User: The target is a DUF4362 domain-containing protein from Paenibacillus.

Target sequence: MITHFDQLDLDRITEMIHRFKEGKGDNFTMLQWGVDSGPYIHDFYNDGRVLHWTVDNSRDWAGDGGKIEYVCRAIRLAETKEYYRVELTDCENQSDDFVVHPVSFRKDEL

Starting nanobody, numbered sequentially along the chain: QWQLVESGGGLVQAGGSLRLSCTASGFTFSTDIMGWYRQTAGNEREWVAFIFPSGLTNYADSVKGRFTISRDNAKNTVYLQMNSLKPEDTAVYYCAAWNPSSGLEPDYWGQGTPVTVSS

Advisor: The structures and binding outcomes here are all computed predictions, not measurements.

User: The first trial is D32Y, in CDR1, where Asp32 has no lasting contact with the target. What happens?

Advisor: The variant is predicted to bind more tightly and becomes the best design so far. Tyr32 makes no lasting contact either, so the contacts do not explain the gain.

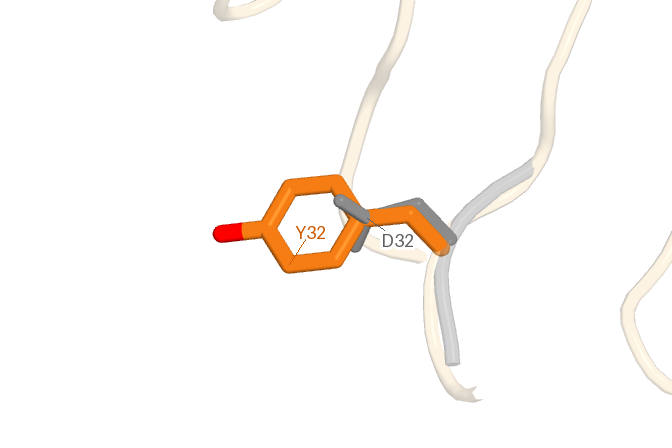
D32Y, with the old side chain gray and the new one orange; target residues are blue in close-ups, but none is near enough to appear here. Here and below, any dashes link polar atoms that lie close in one sampled model; the text follows the consensus of the predictions, so the two can differ.

User: What about P100L with S101R, in CDR3? Pro100 rests on the target's Tyr84, while Ser101 touches its Leu77, Glu79 and Tyr84 and hydrogen-bonds to Glu79.

Advisor: This pair ranks far worse and is dropped. No reliable binding pose emerges. Losing proline's rigidity or crowding the patch with arginine could be responsible, but the trial cannot separate them.

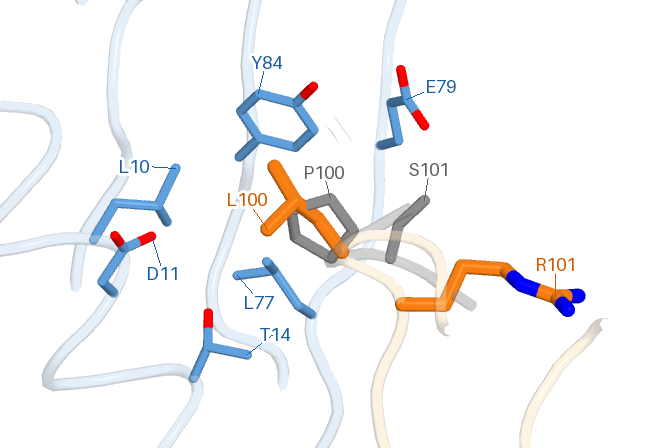
P100L and S101R, with target residues including Leu77, Glu79 and Tyr84.

User: In CDR2, Ser54 lies against the target's Gln7 and Leu8 and hydrogen-bonds to its Asp11 through both backbone and side chain. How does S54R fare?

Advisor: It is predicted to bind far more weakly, so serine stays. The variant cannot be placed on the target with confidence. Arginine could in principle pair with Asp11, but it is probably too long for this close fit.

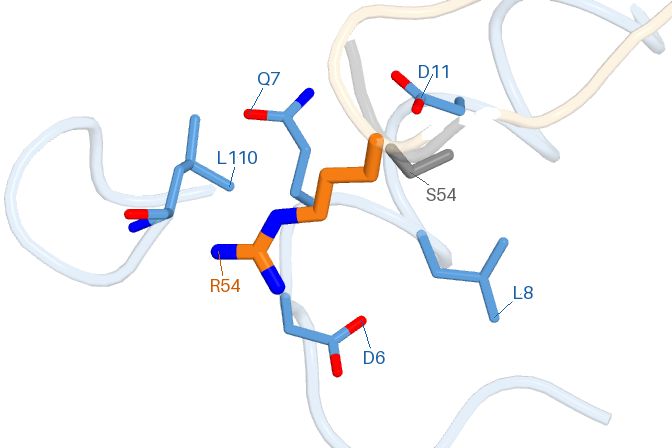
S54R laid onto the earlier pose, near target Gln7, Leu8 and Asp11.

User: And S54K, replacing that same serine beside the target's Asp11?

Advisor: Lysine also ranks far worse and is discarded. Again there is no dependable pose, which suggests that a complementary charge cannot stand in for a small, well-placed side chain.

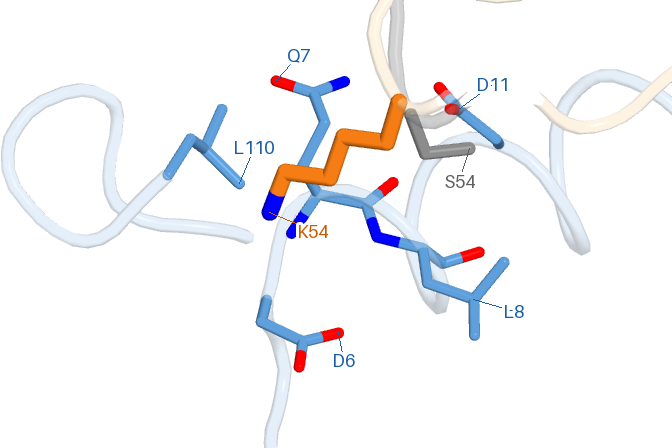
S54K laid onto the earlier pose, near target Gln7, Leu8 and Asp11.

User: What do L56H and L104S do together? Leu56 in CDR2 lies across the target's Asp11, Arg12 and Glu15, and Leu104 in CDR3 meets its His18 and Lys21.

Advisor: Predicted binding is far weaker, and neither mutation is kept. The complex is too uncertain to assign contacts. Both changes make a hydrophobic side chain more polar, plausibly weakening the packing along the target's helix.

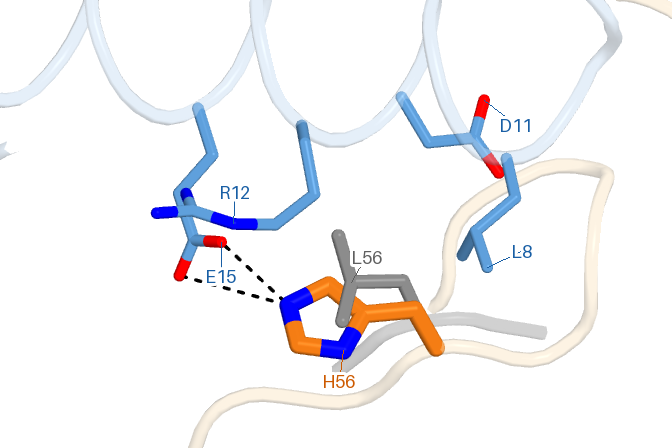
L56H, with target Leu8, Asp11, Arg12 and Glu15.

User: How about N58S with L104F? Asn58 in CDR2 hydrogen-bonds to the target's Glu15, and Leu104 touches its His18 and Lys21.

Advisor: The combination ranks better, so both mutations join Tyr32 in the best design so far. Ser58 keeps the hydrogen bond and also sits against Glu15, while Phe104 contacts the target's Thr14 and His18. The binder's framework residue Asp61 gains a salt bridge to target Lys24. The aromatic ring may cover the helix better, or the shorter serine may allow a closer approach, but neither can be credited alone.

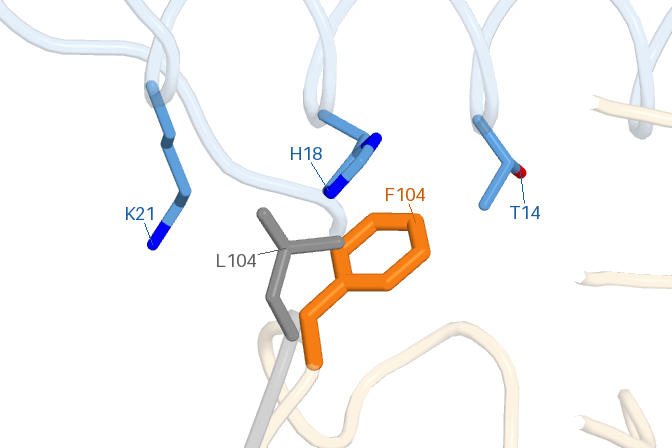
L104F, with target Thr14, His18 and Lys21.

User: What comes of S54G with S58D? Ser54 contacts the target's Gln7, Leu8 and Asp11, and Ser58 hydrogen-bonds to its Glu15.

Advisor: This variant is predicted to bind more weakly, and both serines remain. Gly54 keeps the backbone bond to Asp11, and the binder's Gly55 and Leu56 add their own, but the serine's side-chain bond and packing vanish. Asp58 brings a negative charge close to Glu15, which is probably repulsive. The binder also loses Leu56's contact with target Arg12 and Asp61's salt bridge.

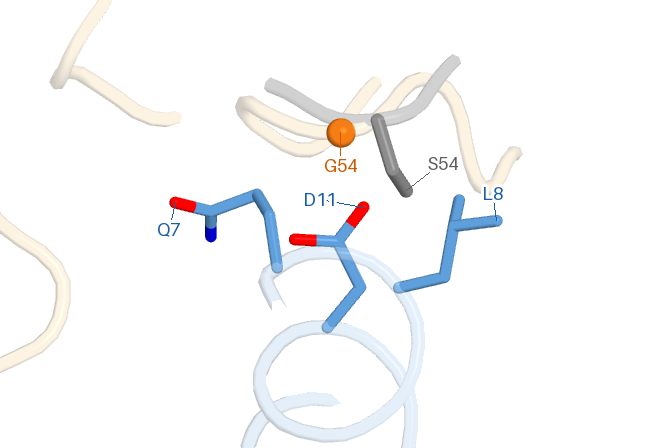
S54G, with target Gln7, Leu8 and Asp11.

User: And P100L with F104N? Pro100 touches the target's Tyr84, and Phe104 its Thr14 and His18.

Advisor: That ranks far worse and is set aside. Leu100 shifts to the target's Leu10 and Thr14, and Asn104 to its Lys21. The binder's Ser54 gains packing on target Asp11, but its Trp47 leaves target His18 and its Asp61 salt bridge breaks. A reshaped CDR3 and less aromatic cover on His18 may both contribute.

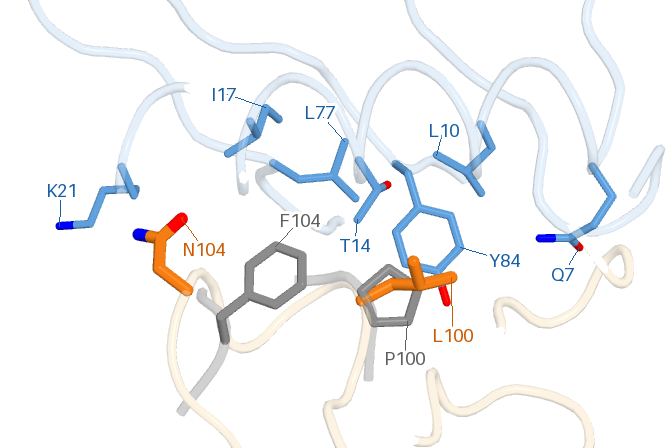
P100L and F104N, with target residues including Leu10, Thr14, Lys21 and Tyr84.

User: What about S58G with N99T? Ser58 hydrogen-bonds to the target's Glu15, and Asn99 in CDR3 to its Tyr84.

Advisor: Weaker binding is predicted, so the best design so far stands. Gly58 and Thr99 only graze those partners. Glycine has no hydroxyl to offer and threonine has less reach than asparagine, making the lost hydrogen bonds a likely cause.

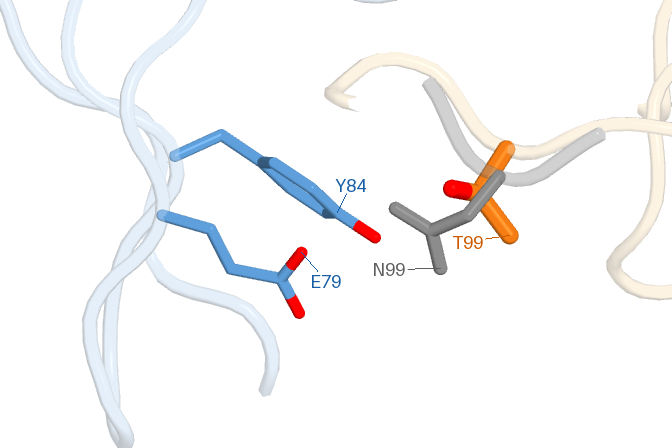
N99T, with target Glu79 and Tyr84.

User: How does Y32R with S101V do? Tyr32 has no persistent target contact, while Ser101 hydrogen-bonds to the target's Glu79 and touches its Tyr84.

Advisor: It ranks better, and both mutations are carried forward. Arg32 still has no steady partner. Val101 gives up the hydrogen bond but nestles against the target's Leu77, Glu79 and Tyr84, a patch that seems to suit a small hydrophobic group. Elsewhere in CDR3, Trp98 takes over from Phe104 on the target's Thr14 and His18, and Pro100 also reaches Thr14. This repacking may explain the gain, though Arg32 could contribute.

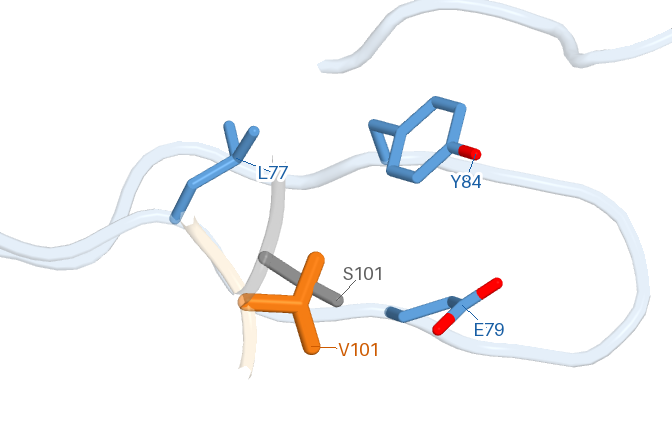
S101V, with target Leu77, Glu79 and Tyr84.

User: What happens with F52W and P53T in CDR2? Phe52 covers the target's Asp11, Thr14 and Glu15, and Pro53 touches its Gln7.

Advisor: The pair is predicted to bind more weakly and is not adopted. Trp52 keeps those contacts and adds a hydrogen bond to Thr14, while Thr53 forms one to Gln7. However, the binder's Ser58 loses its bond to Glu15, and its Trp98 cedes Thr14 and His18 to Phe104. The new bonds apparently do not repay the disturbance around them.

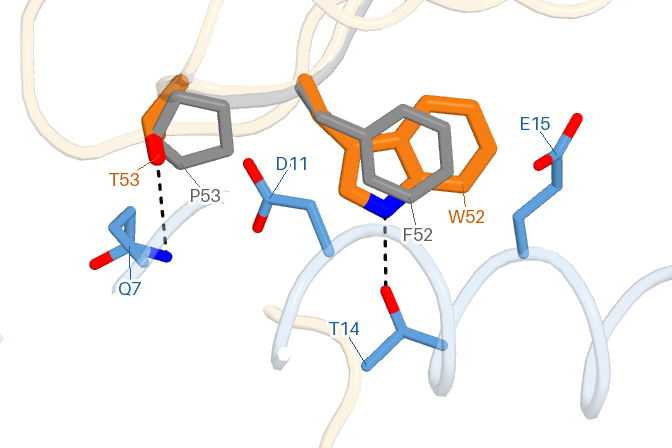
F52W and P53T, with target Gln7, Asp11, Thr14 and Glu15.

User: Val101 sits against the target's Leu77, Glu79 and Tyr84. What does V101A do?

Advisor: Alanine ranks worse, so valine is retained. Ala101 still touches Glu79 and Tyr84 but falls short of Leu77. The binder's Trp98 leaves target His18 and its Glu105 loses a salt bridge to target Lys21, although Phe104 regains His18 and Trp47 hydrogen-bonds to target Glu22. As a lone mutation, this supports a role for valine's extra hydrophobic bulk.

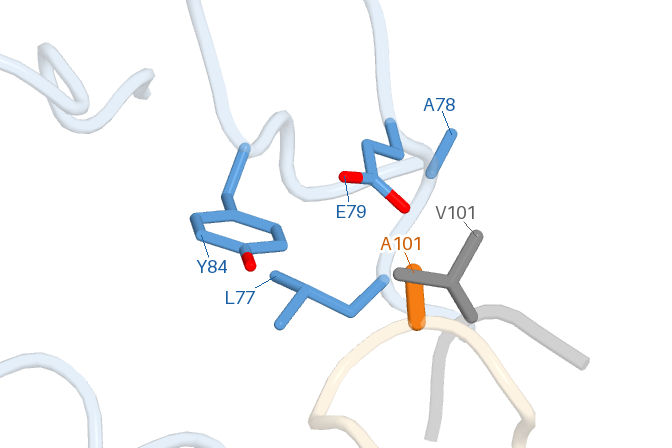
V101A, with target Leu77, Ala78, Glu79 and Tyr84.

User: And L56F with S58E? Leu56 spans the target's Asp11, Arg12 and Glu15, and Ser58 hydrogen-bonds to that glutamate.

Advisor: The prediction is for weaker binding, and both are left out. Phe56 retains only the Glu15 contact, so the ring seems a poorer fit than leucine. Glu58 touches Glu15 and hydrogen-bonds to the target's His18, but repulsion between the neighbouring glutamates may outweigh that bond.

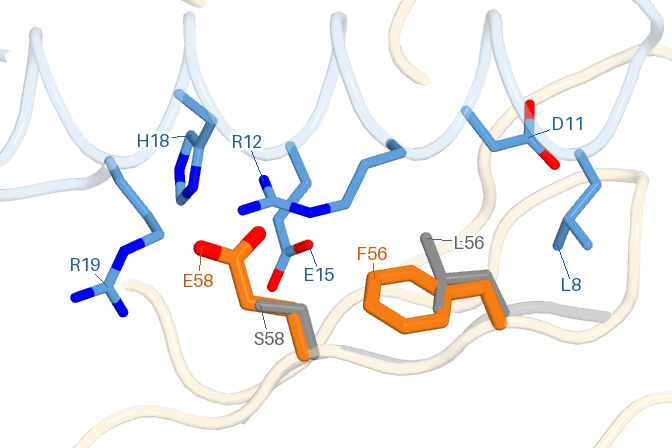
L56F and S58E, with target residues including Asp11, Arg12, Glu15 and His18.

User: What about S54W, at the serine that meets the target's Gln7, Leu8 and Asp11?

Advisor: It ranks far worse and goes no further. No convincing pose is found. As with arginine and lysine, the likely trouble is excess bulk together with the loss of the hydroxyl that bonds to Asp11.

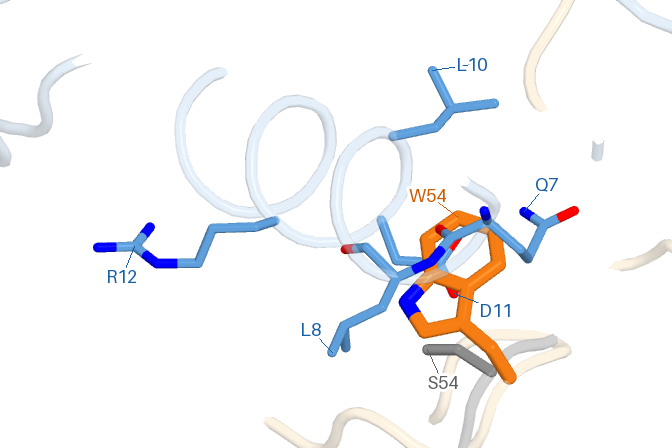
S54W laid onto the earlier pose, near target Gln7, Leu8 and Asp11.

User: How does I33N with S54N fare? Ile33 in CDR1 only brushes the target's Thr14, and Ser54 bonds to its Asp11 beside Gln7 and Leu8.

Advisor: This variant is predicted to bind far more weakly and is rejected. Its position on the target is unresolved. Even asparagine may be too large at position 54, although losing the hydrophobic Ile33 could also matter.

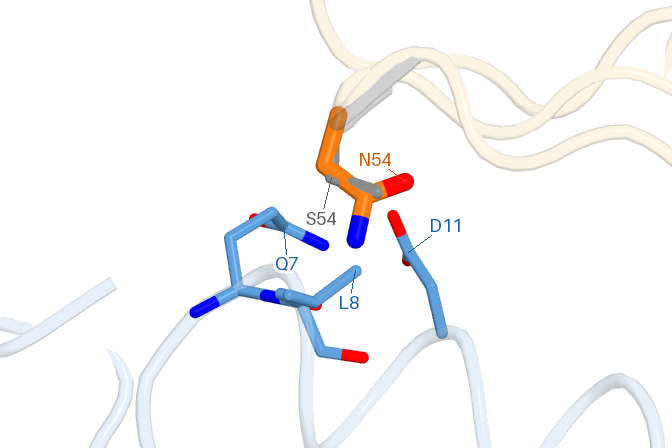
S54N laid onto the earlier pose, near target Gln7, Leu8 and Asp11.

User: What does L56D do, given that Leu56 lies over the target's Asp11, Arg12 and Glu15?

Advisor: The design ranks far worse, so leucine stays. There is no trustworthy pose to inspect, but aspartate would remove hydrophobic surface and put a negative charge near Asp11 and Glu15, which Arg12 probably cannot offset.

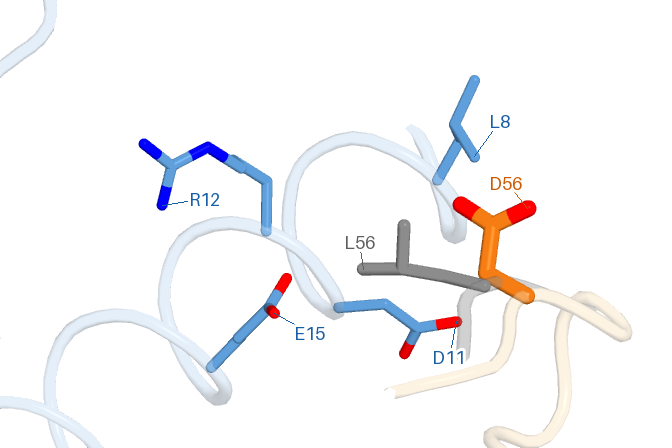
L56D, with target Leu8, Asp11, Arg12 and Glu15.

User: And F50L with L56I? Phe50 in CDR2 rests on the target's His18, and Leu56 on its Asp11, Arg12 and Glu15.

Advisor: Together they are predicted to bind more weakly, and neither is kept. Leu50 still touches His18, but Ile56 misses Glu15. The binder's Glu105 salt bridge is lost, while its Trp47 and Ser54 gain packing on target Glu22 and Asp11, respectively. Both replacements are hydrophobic, so shape appears to matter too.

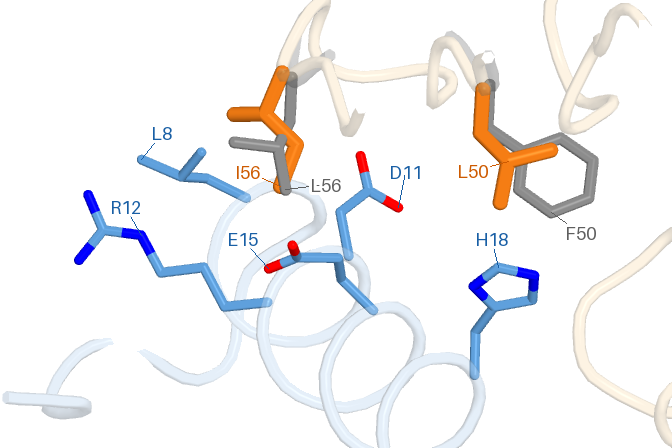
L56I and F50L, with target residues including Asp11, Arg12, Glu15 and His18.

User: What about S58N with V101S, restoring the starting residues there? Ser58 bonds to the target's Glu15, and Val101 touches its Leu77, Glu79 and Tyr84.

Advisor: This ranks worse, leaving the best design so far unchanged. Asn58 keeps the Glu15 contacts, and Ser101 hydrogen-bonds to Glu79 but loses Leu77. The binder's Trp47, Pro100 and Phe104 gain contacts, while Trp98 leaves target His18 and the Glu105 salt bridge disappears. The resemblance to V101A points toward position 101, without excluding an effect at 58.

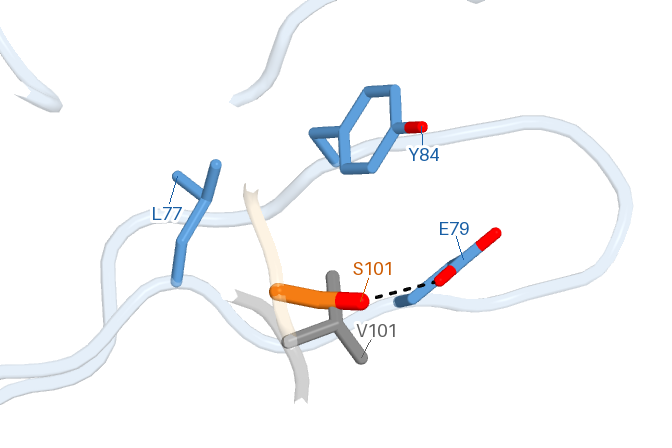
V101S, with target Leu77, Glu79 and Tyr84.

User: Which design is best overall?

Advisor: The one carrying D32R, N58S, S101V and L104F relative to the start. It ranks far better than the starting nanobody, and its interface is predicted with moderate confidence.

Its sequence is: QWQLVESGGGLVQAGGSLRLSCTASGFTFSTRIMGWYRQTAGNEREWVAFIFPSGLTSYADSVKGRFTISRDNAKNTVYLQMNSLKPEDTAVYYCAAWNPVSGFEPDYWGQGTPVTVSS

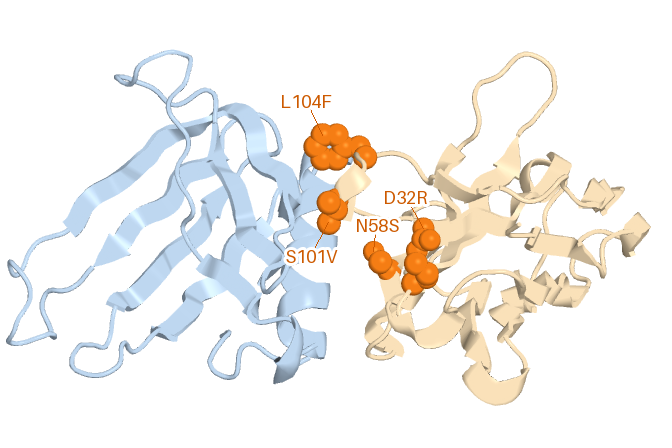
The whole final complex, with the target pale blue, the binder pale orange and side chains that differ from the start as orange spheres.

User: What does this target want from a binder?

Advisor: The predictions favor a close fit of CDR2 to the target's helical surface from Gln7 to His18. The binder's Ser54 supplies a small hydrogen-bonding group for target Asp11, and Leu56 a hydrophobic side chain spanning Asp11, Arg12 and Glu15. Phe50, Phe52 and Pro53 add packing, and position 58 suits a neutral hydrogen-bond donor such as serine facing Glu15.

In CDR3, they favor a compact hydrophobic valine at 101 against the target's Leu77, Glu79 and Tyr84. The best design also has Trp98 on target Thr14 and His18, Pro100 on Thr14 and Leu77, and Phe104 on Ile17 and Lys21, while its Asp61 and Glu105 pair with target Lys24 and Lys21. Preferences at binder positions 50, 52, 53, 58, 100 and 104 are less certain, since they come only from paired mutations.

The predictions argue against bulk at 54, negative charge at 56 or 58, shrinking Val101, and trading well-fitted hydrophobic packing for an extra hydrogen bond.